The target was a FeoA-like domain-containing ferrous iron transporter protein from Eggerthellaceae.

Target sequence: MGDEVMVLSEVKKNGVYHVKHLDGSDDLNRHLENLGFVPGESVTVVSRIAGNVIVNVKGSRVALSSELARNIVI

Starting nanobody, numbered sequentially along the chain: QVQLVESGGGLVQAGGSLRLSCAASGRIFSLLALGWFRQAQGKEREFVATIEPSGGSTYYTNSVKGRFTISRDDATNTVYLQMNSLKPEDTAIYYCAAWLFLNLDNPYSEGDVHYWGQGTQVTVSS

The two are predicted to dock like this:
């Protein structure tokens, strides 16, 4: 399973996902990594509202825009 | 990447007005939360005002409420701080700040600022 690339912004169901890698610029990736978006880390999608996704990662609730979330491959 | 450049600082007499501008580069300006901090000589940097992404709310520290207005113009990628009824106590370096994403347990914290401007000096003479 998983023969297609999926990004966090494309998630259709709340639940637990795992980070494969980041596809952003070096600067953006550094900010995301500091929050805990690193390969193997679990990300719980809590809600999806109007182009934003709210996740729990490393015990923090974080609001991400769709544009930011498309850089997180799951 | 986002770059923030402030302008509009200067010397003004007490009771006067200044308008600070912060031009931001980058395609995601409309998605950023934006704000202003200030640091007086010998003091810790303090929160002044913030504005949520387009259509969102504004927030102010108590000492500037009613005198300062934060606004944003997504067409020109610019955030503004209109400062009226200035007091000598408002003298400080003013910094533009941006957050890419919000930690909902402590939003708008200084420690979570992702991009800072270089700062612009505001001096209010008595």
């Amino acid at each position: 399973m998983g023969d297609e690339v999926m990004v966090l912004s494309e998630v259709k169901k709340n639940g637990v996902y795992h980070v494969k890698h980041l596809d952003g610029s070096d600067d953006l990736n550094r900010h995301l990594e500091n929050l805990g978006f690193v390969p193997g880390e679990s990300v719980t999608v809590v809600s999806r509202i109007a182009g934003n996704v709210i996740v729990n990662v490393k015990g923090s609730r974080v609001a991400l825009s769709s544009e930011l979330a498309r850089n997180i491959v799951i | 990447q986002v770059q923030l450049v402030e302008s509009g600082g200067g010397l003004v007499q007490a009771g006067g007005s200044l308008r600070l501008s912060c031009a931001a580069s980058g395609r995601i300006f409309s998605l950023l939360a934006l704000g202003w901090f200030r640091q007086a000589q010998g003091k810790e940097r303090e929160f002044v005002a913030t504005i949520e992404p387009s259509g969102g709310s504004t927030y102010y520290t108590n000492s500037v409420k009613g005198r300062f207005t934060i606004s944003r113009d997504d067409a020109t990628n610019t955030v503004y701080l209109q400062m009226n009824s200035l007091k000598p106590e408002d003298t400080a370096i003013y910094y533009c700040a941006a957050w890419l994403f919000l930690n909902l347990d402590n939003p708008y914290s200084e420690g979570d600022v992702h991009y800072w401007g270089q700062g612009t000096q505001v001096t209010v003479s008595s």

All structures and changes in binding described here were computed predictions, and none was measured.

## Mutant 1

With Phe101Gly and Leu102Val in CDR3, predicted affinity was about the same as for the starting nanobody, which remained the reference. Phe101 had lain against the target's His31, Leu32, Leu35, Val62, Leu64 and Leu68, a largely hydrophobic patch that glycine only grazed. Val102 kept the main-chain hydrogen bond to target Ala63, and the binder's Leu32 gained packing there. The contacts did not show why losing the ring cost so little.

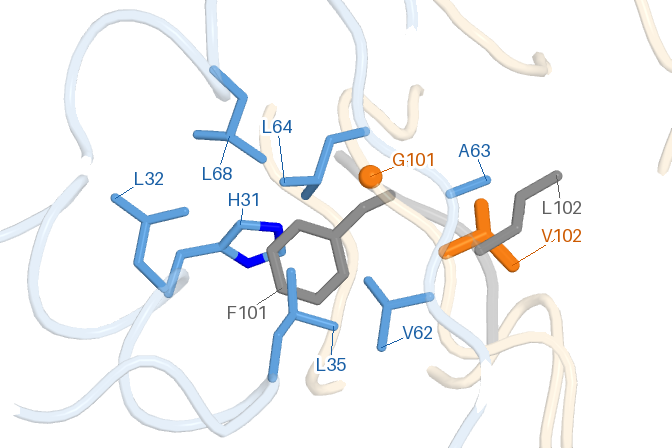
Phe101Gly and Leu102Val beside target His31, Leu35, Ala63 and Leu68, with old side chains gray, new ones orange and target residues blue. These views use one predicted model apiece and draw its polar contacts as dashes; only those that persist from model to model count as bonds in the text.

## Mutant 2

Introducing Ser30Ile and Leu32Ile into CDR1 gave a large improvement in predicted binding. Neither original residue had held a steady contact. In a shifted pose, Ile30 packed against the target's Leu28, Glu67 and Leu68 and hydrogen-bonded through its backbone to Ser65, while Ile32 met Asn52, Ala63 and Leu64. In CDR3, Leu100 also reached target Leu28, and Leu104 reached Val62. Burying more nonpolar surface probably drove the gain, and this pair became the reference.

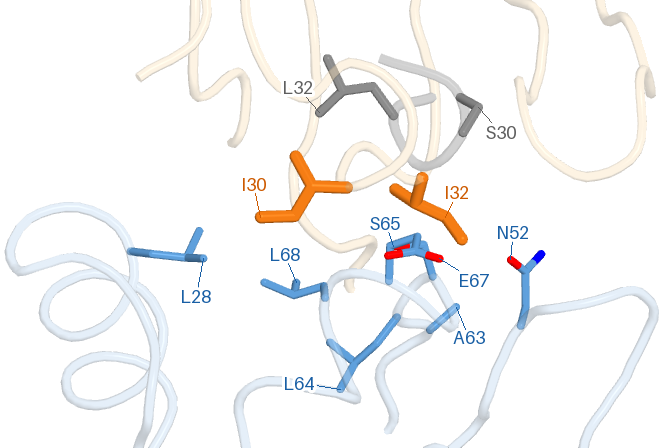
Ser30Ile and Leu32Ile near target Leu28, Asn52, Leu64 and Leu68, with the old binder laid onto the new pose.

## Mutant 3

Leu104Gln and Tyr115Lys, both in CDR3, appeared to impair modelled binding severely. Leu104 had covered the target strand residues Ile54, Arg61, Val62 and Ala63, pairing its backbone with Arg61, and Tyr115 had hydrogen-bonded to target Asp27. The mutant could not be placed reliably. Glutamine may have been too polar for that surface, and the chance of a lysine salt bridge to Asp27 did not rescue the pair.

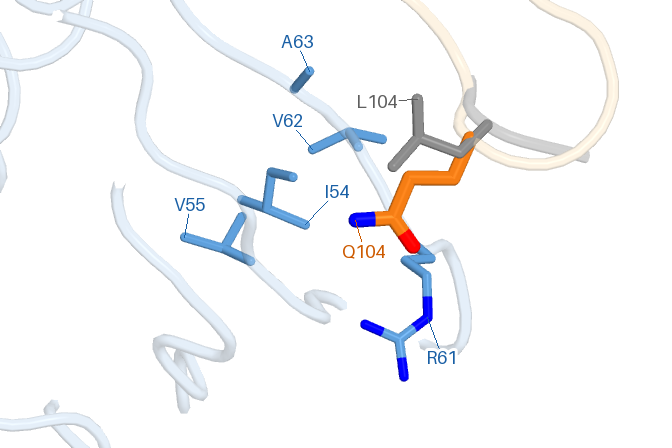
Leu104Gln near target Ile54, Arg61, Val62 and Ala63, with the mutant laid onto the reference pose.

## Mutant 4

With Ile32Leu in CDR1 and Ser54Leu in CDR2, the target was predicted to be engaged far less well than by the reference. Leu54 traded serine's hydrogen bond to target Asn52 for packing on Asn52 and Ile54, but the binder's Leu32 found no stable contact. The pose moved, and although Phe29 reached target Leu28, Ile30 lost both that residue and its bond to Ser65. Either replacement could have unseated CDR1.

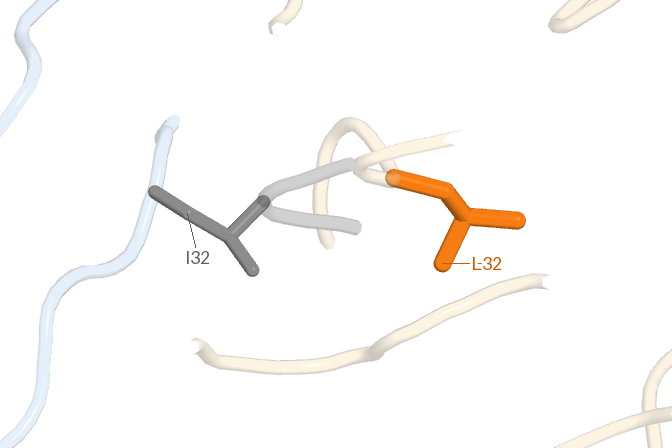
Ile32Leu, with the old binder laid onto the new pose and no target residue near enough to draw.

## Mutant 5

When Leu31His in CDR1 and Leu104Asp in CDR3 were introduced, computed affinity fell sharply. No trustworthy pose emerged. Leu31 had only brushed target Ser65, so the likelier cause was position 104, where a short, charged side chain would make a poor cover for target Ile54 and Val62, even with Arg61 close by.

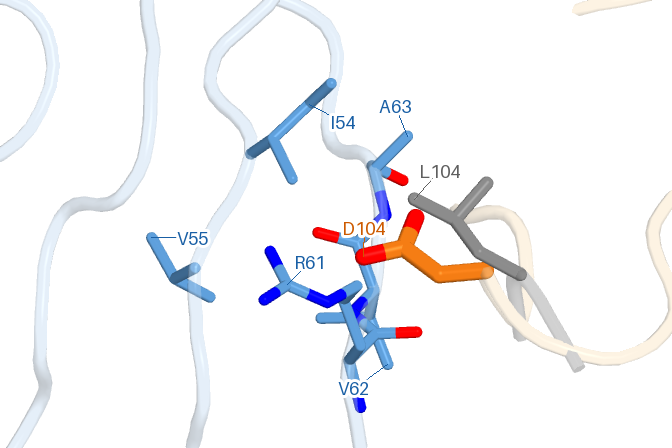
Leu104Asp near target Ile54, Arg61 and Val62, with the mutant superposed on the reference pose.

## Mutant 6

Phe29His in CDR1 and Leu102Gln in CDR3 were predicted to destabilize the complex. His29 packed on target Glu67, which phenylalanine had only skimmed, and Gln102 preserved the main-chain bond to Ala63. The binder's Asp105 gained a salt bridge to target Arg61, but Ile30 lost Leu68. That hydrophobic contact may have been worth more than the added polar ones, and the reference stood.

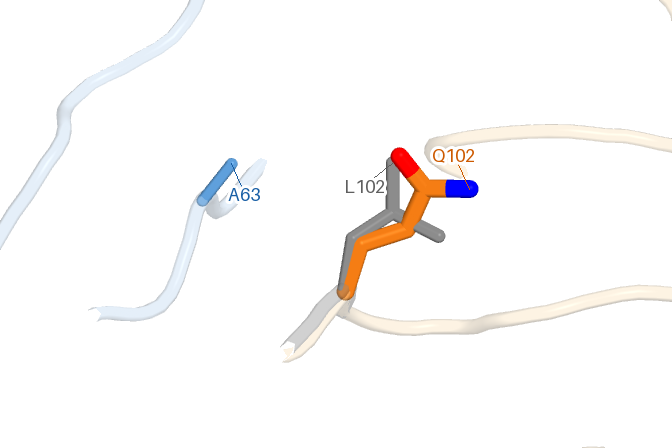
Leu102Gln beside target Ala63.

## Mutant 7

Once Leu31Phe in CDR1 and Glu52Ser in CDR2 were in the sequence, predicted affinity was higher. Phe31 touched target Ser65 as lightly as leucine had, and position 52 made no lasting contact before or after. The gains lay elsewhere: the binder's Arg27 formed a salt bridge with target Glu67, and Tyr115 packed on target Asp27. The effect seemed indirect, perhaps a small settling of the loops, and both replacements entered the reference.

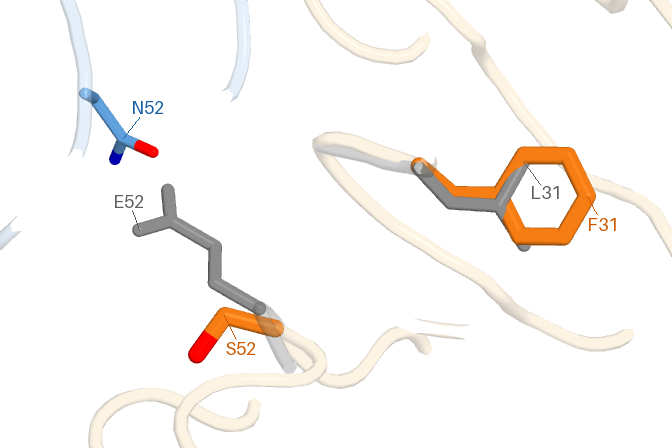
Leu31Phe and Glu52Ser, shown with target Asn52.

## Mutant 8

Introducing Phe29His and Ile30His into CDR1 brought a steep decline in predicted binding. His29 packed against and hydrogen-bonded to target Glu67, in place of the backbone bond that Phe29 made to Ser65 in the reference. His30 only grazed target Leu28 and Glu67, giving up Leu68 and Ser65, though Phe101 picked up Leu68. A flat, polar imidazole probably could not stand in for isoleucine between the target's leucines.

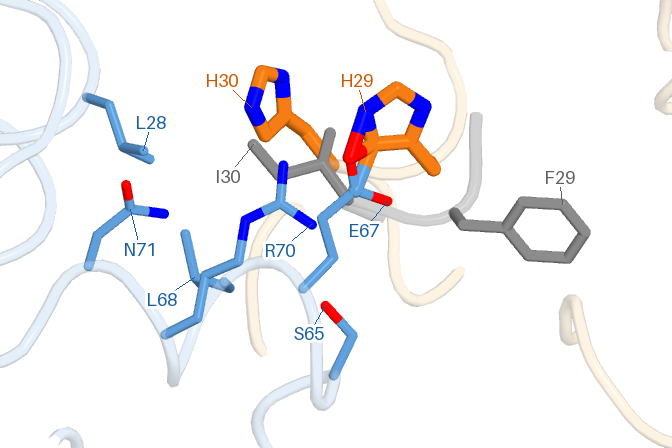
Phe29His and Ile30His near target Leu28, Ser65, Glu67 and Leu68.

## Mutant 9

Phe29Val and Ile30Leu appeared to weaken modelled binding greatly. Neither new residue held on to the target, so the backbone bonds to Ser65 went, along with the packing of position 30. Ile32 also came away from target Asn52, Ala63 and Leu64. New contacts from Phe31 to target Glu67 and from Leu100 to Leu68 did not compensate. Both replacements were nonpolar, which suggested that CDR1 depended on side-chain shape as well as hydrophobicity.

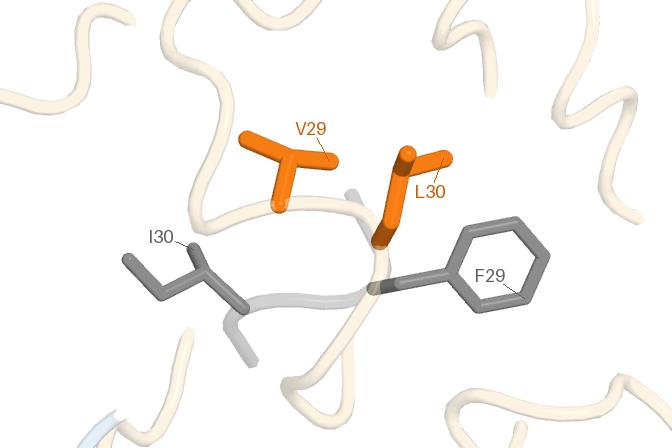
Phe29Val and Ile30Leu, with the old binder laid onto the new pose and no target residue within drawing range.

## Mutant 10

With Ile30Ser and Ile32Leu restoring the starting residues, the target was engaged much less well in the prediction than by the reference. Ser30 retained only a glancing contact with target Glu67, the binder's Leu32 kept Ala63 but lost Asn52 and Leu64, and Phe29 lost its bond to Ser65. This reversal confirmed the predicted value of the isoleucine pair without separating their contributions. Their beta-branching may have helped hold the loop in shape.

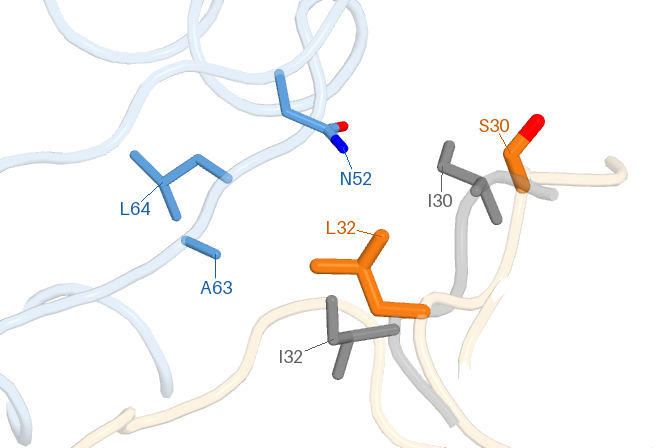
Ile30Ser and Ile32Leu with target Asn52, Ala63 and Leu64, the old binder laid onto the new pose.

## Mutant 11

With Phe29Ile in CDR1 and Leu102Asp in CDR3, computed affinity dropped a long way, and the binder's position became uncertain. Both original residues had bound through the main chain, Phe29 to target Ser65 and Leu102 to Ala63. Such bonds do not require a particular side chain, but they do require the right loop conformation, which either replacement might have disturbed.

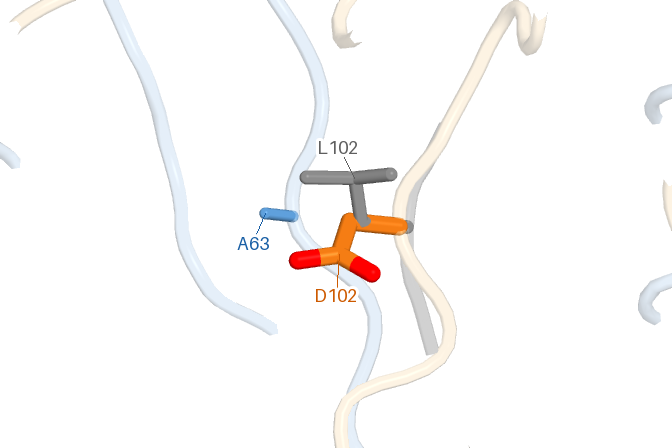
Leu102Asp next to target Ala63.

## Mutant 12

Phe101Met and Leu102Phe were predicted to destabilize the complex strongly. Phe101 had rested on target His31, Leu35, Val62 and Leu64, with Leu102 bonded to the Ala63 backbone, and the mutant gave no dependable pose. Since glycine at 101 had been tolerated alongside valine at 102, albeit in the starting nanobody, added bulk at 102 was at least as plausible a cause as the missing ring at 101.

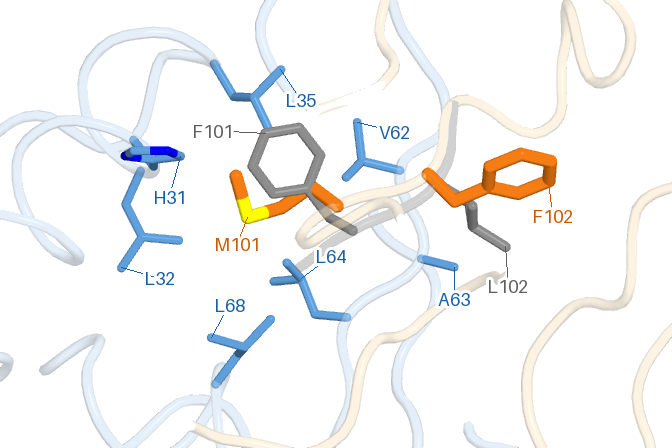
Phe101Met and Leu102Phe near target His31, Leu35, Val62, Ala63 and Leu64.

## Mutant 13

Once Phe101Tyr and Leu102Trp were in place, predicted affinity was far lower. Tyr101 still packed on target Leu35, Val62 and Leu64 but lost His31. Trp102 kept the backbone bond to target Ala63, while Leu104 slipped off that residue. These changes seemed too modest to explain the drop fully. A hydroxyl in a nonpolar patch or another large ring at 102 could each have contributed.

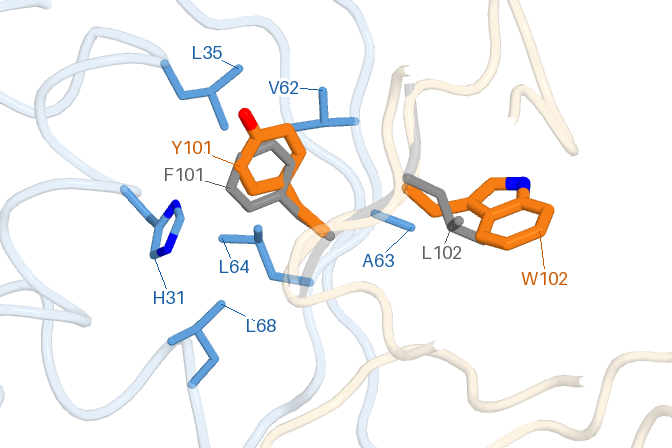
Phe101Tyr and Leu102Trp near target His31, Leu35, Val62, Ala63 and Leu64.

## Mutant 14

Introducing Ile30Tyr in CDR1 and Tyr115Phe in CDR3 produced a large decline in predicted binding. Tyr30 made only marginal contact with target Ser65 and Glu67, perhaps being too large for the isoleucine's site. Without its hydroxyl, Phe115 could not repeat tyrosine's hydrogen bonds to target Asp27 and His31, and it lost steady contact altogether. Arg27 also parted from target Glu67, Phe29 from Ser65, and Leu100 from Leu28.

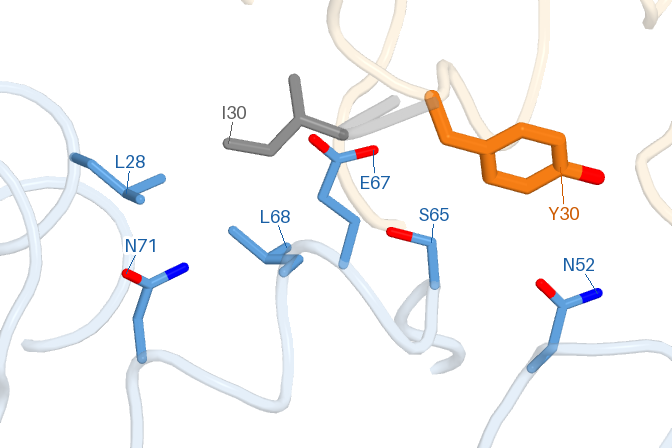
Ile30Tyr near target Leu28, Ser65, Glu67 and Leu68.

## Mutant 15

Phe31Leu in CDR1 and Leu104Glu in CDR3 appeared to impair modelled binding badly. No convincing pose was found. Phe31 had only a light contact with target Ser65, and leucine had served there in earlier references, so suspicion fell on the glutamate. Like glutamine and aspartate, it presumably suited the surface around target Ile54 and Val62 poorly.

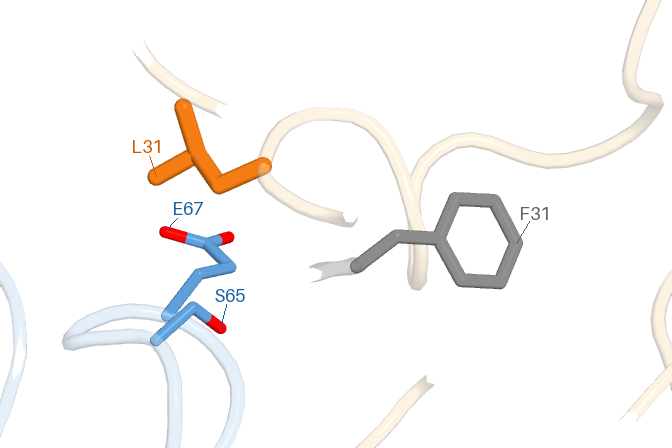
Phe31Leu near target Ser65 and Glu67, with the mutant laid onto the reference pose.

## Mutant 16

With Phe31Gln in CDR1 and Leu102Thr in CDR3, predicted engagement of the target was far poorer than in the reference. Gln31 packed on and hydrogen-bonded to target Ser65, but Phe29 and Ile30 lost their backbone bonds to it, and Ile30 left Leu28. Thr102 stayed bonded to target Ala63, Phe101 gained Leu68, and Asp105 formed a salt bridge with Arg61. Glutamine may have won its contact by displacing more useful neighbors.

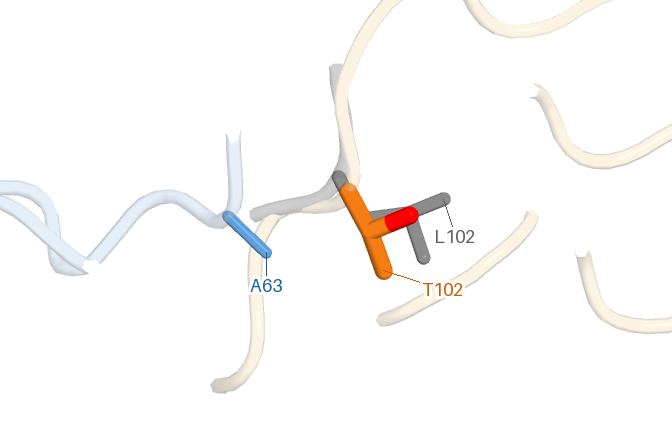
Leu102Thr alongside target Ala63.

## Mutant 17

With Gly55Asp in CDR2 and His114Asn in CDR3, predicted affinity rose. Asn114 kept histidine's packing on target His31 and added a hydrogen bond, as suits a small amide that can both donate and accept. Position 55 had no steady contact in either form. Leu100 gained target Leu68, and Phe101 gained Leu32 and Leu68 while losing Val62; Leu104 lost Ala63. The new bond was a plausible cause, though never tested alone, and both replacements were kept.

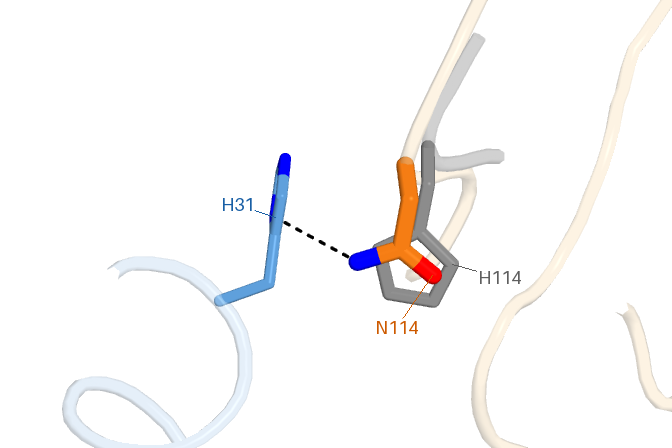
His114Asn beside target His31.

## The final design

Mutant 17 was the best of the run, with a confidently modelled interface and far better predicted binding than the starting nanobody. It carried Ser30Ile, Leu31Phe, Leu32Ile, Glu52Ser, Gly55Asp and His114Asn.

Final sequence: QVQLVESGGGLVQAGGSLRLSCAASGRIFIFIALGWFRQAQGKEREFVATISPSDGSTYYTNSVKGRFTISRDDATNTVYLQMNSLKPEDTAIYYCAAWLFLNLDNPYSEGDVNYWGQGTQVTVSS

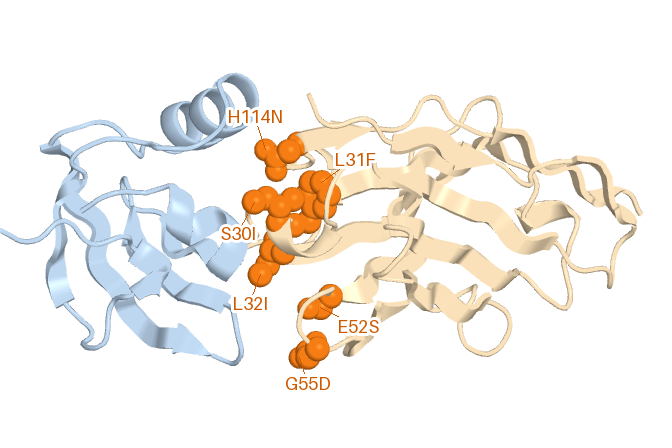
The whole final complex, with the target pale blue, the binder pale orange and side chains that differ from the start as orange spheres.

## What the predictions favored

The predictions favored a hydrophobic center supplied by CDR1 and CDR3. Isoleucine at binder position 30 fitted against target Leu28, Glu67 and Leu68, and isoleucine at 32 against Asn52, Ala63 and Leu64. Leu100 and Phe101 covered the helical face around target Leu28, His31, Leu35 and Leu68, although the ring at 101 had seemed dispensable in the starting design. Leu104 supplied a nonpolar side chain for target Ile54 and Val62.

Around this center, they favored backbone hydrogen bonds from binder positions 29 and 30 to target Ser65, from 102 to Ala63 and from 104 to Arg61. Polar side chains belonged at the rim: Arg27 for target Glu67, Ser54 for Asn52, Asn114 for His31, and the Tyr115 hydroxyl for Asp27 and His31.

Predicted binding suffered in every mutant that replaced Phe29, Tyr115 or either CDR1 isoleucine, put a polar or acidic residue at 104, or put a polar, acidic or aromatic one at 102. Replacements always came in pairs, so these cautions were inferences. New polar contacts never made up for disturbed CDR1 packing.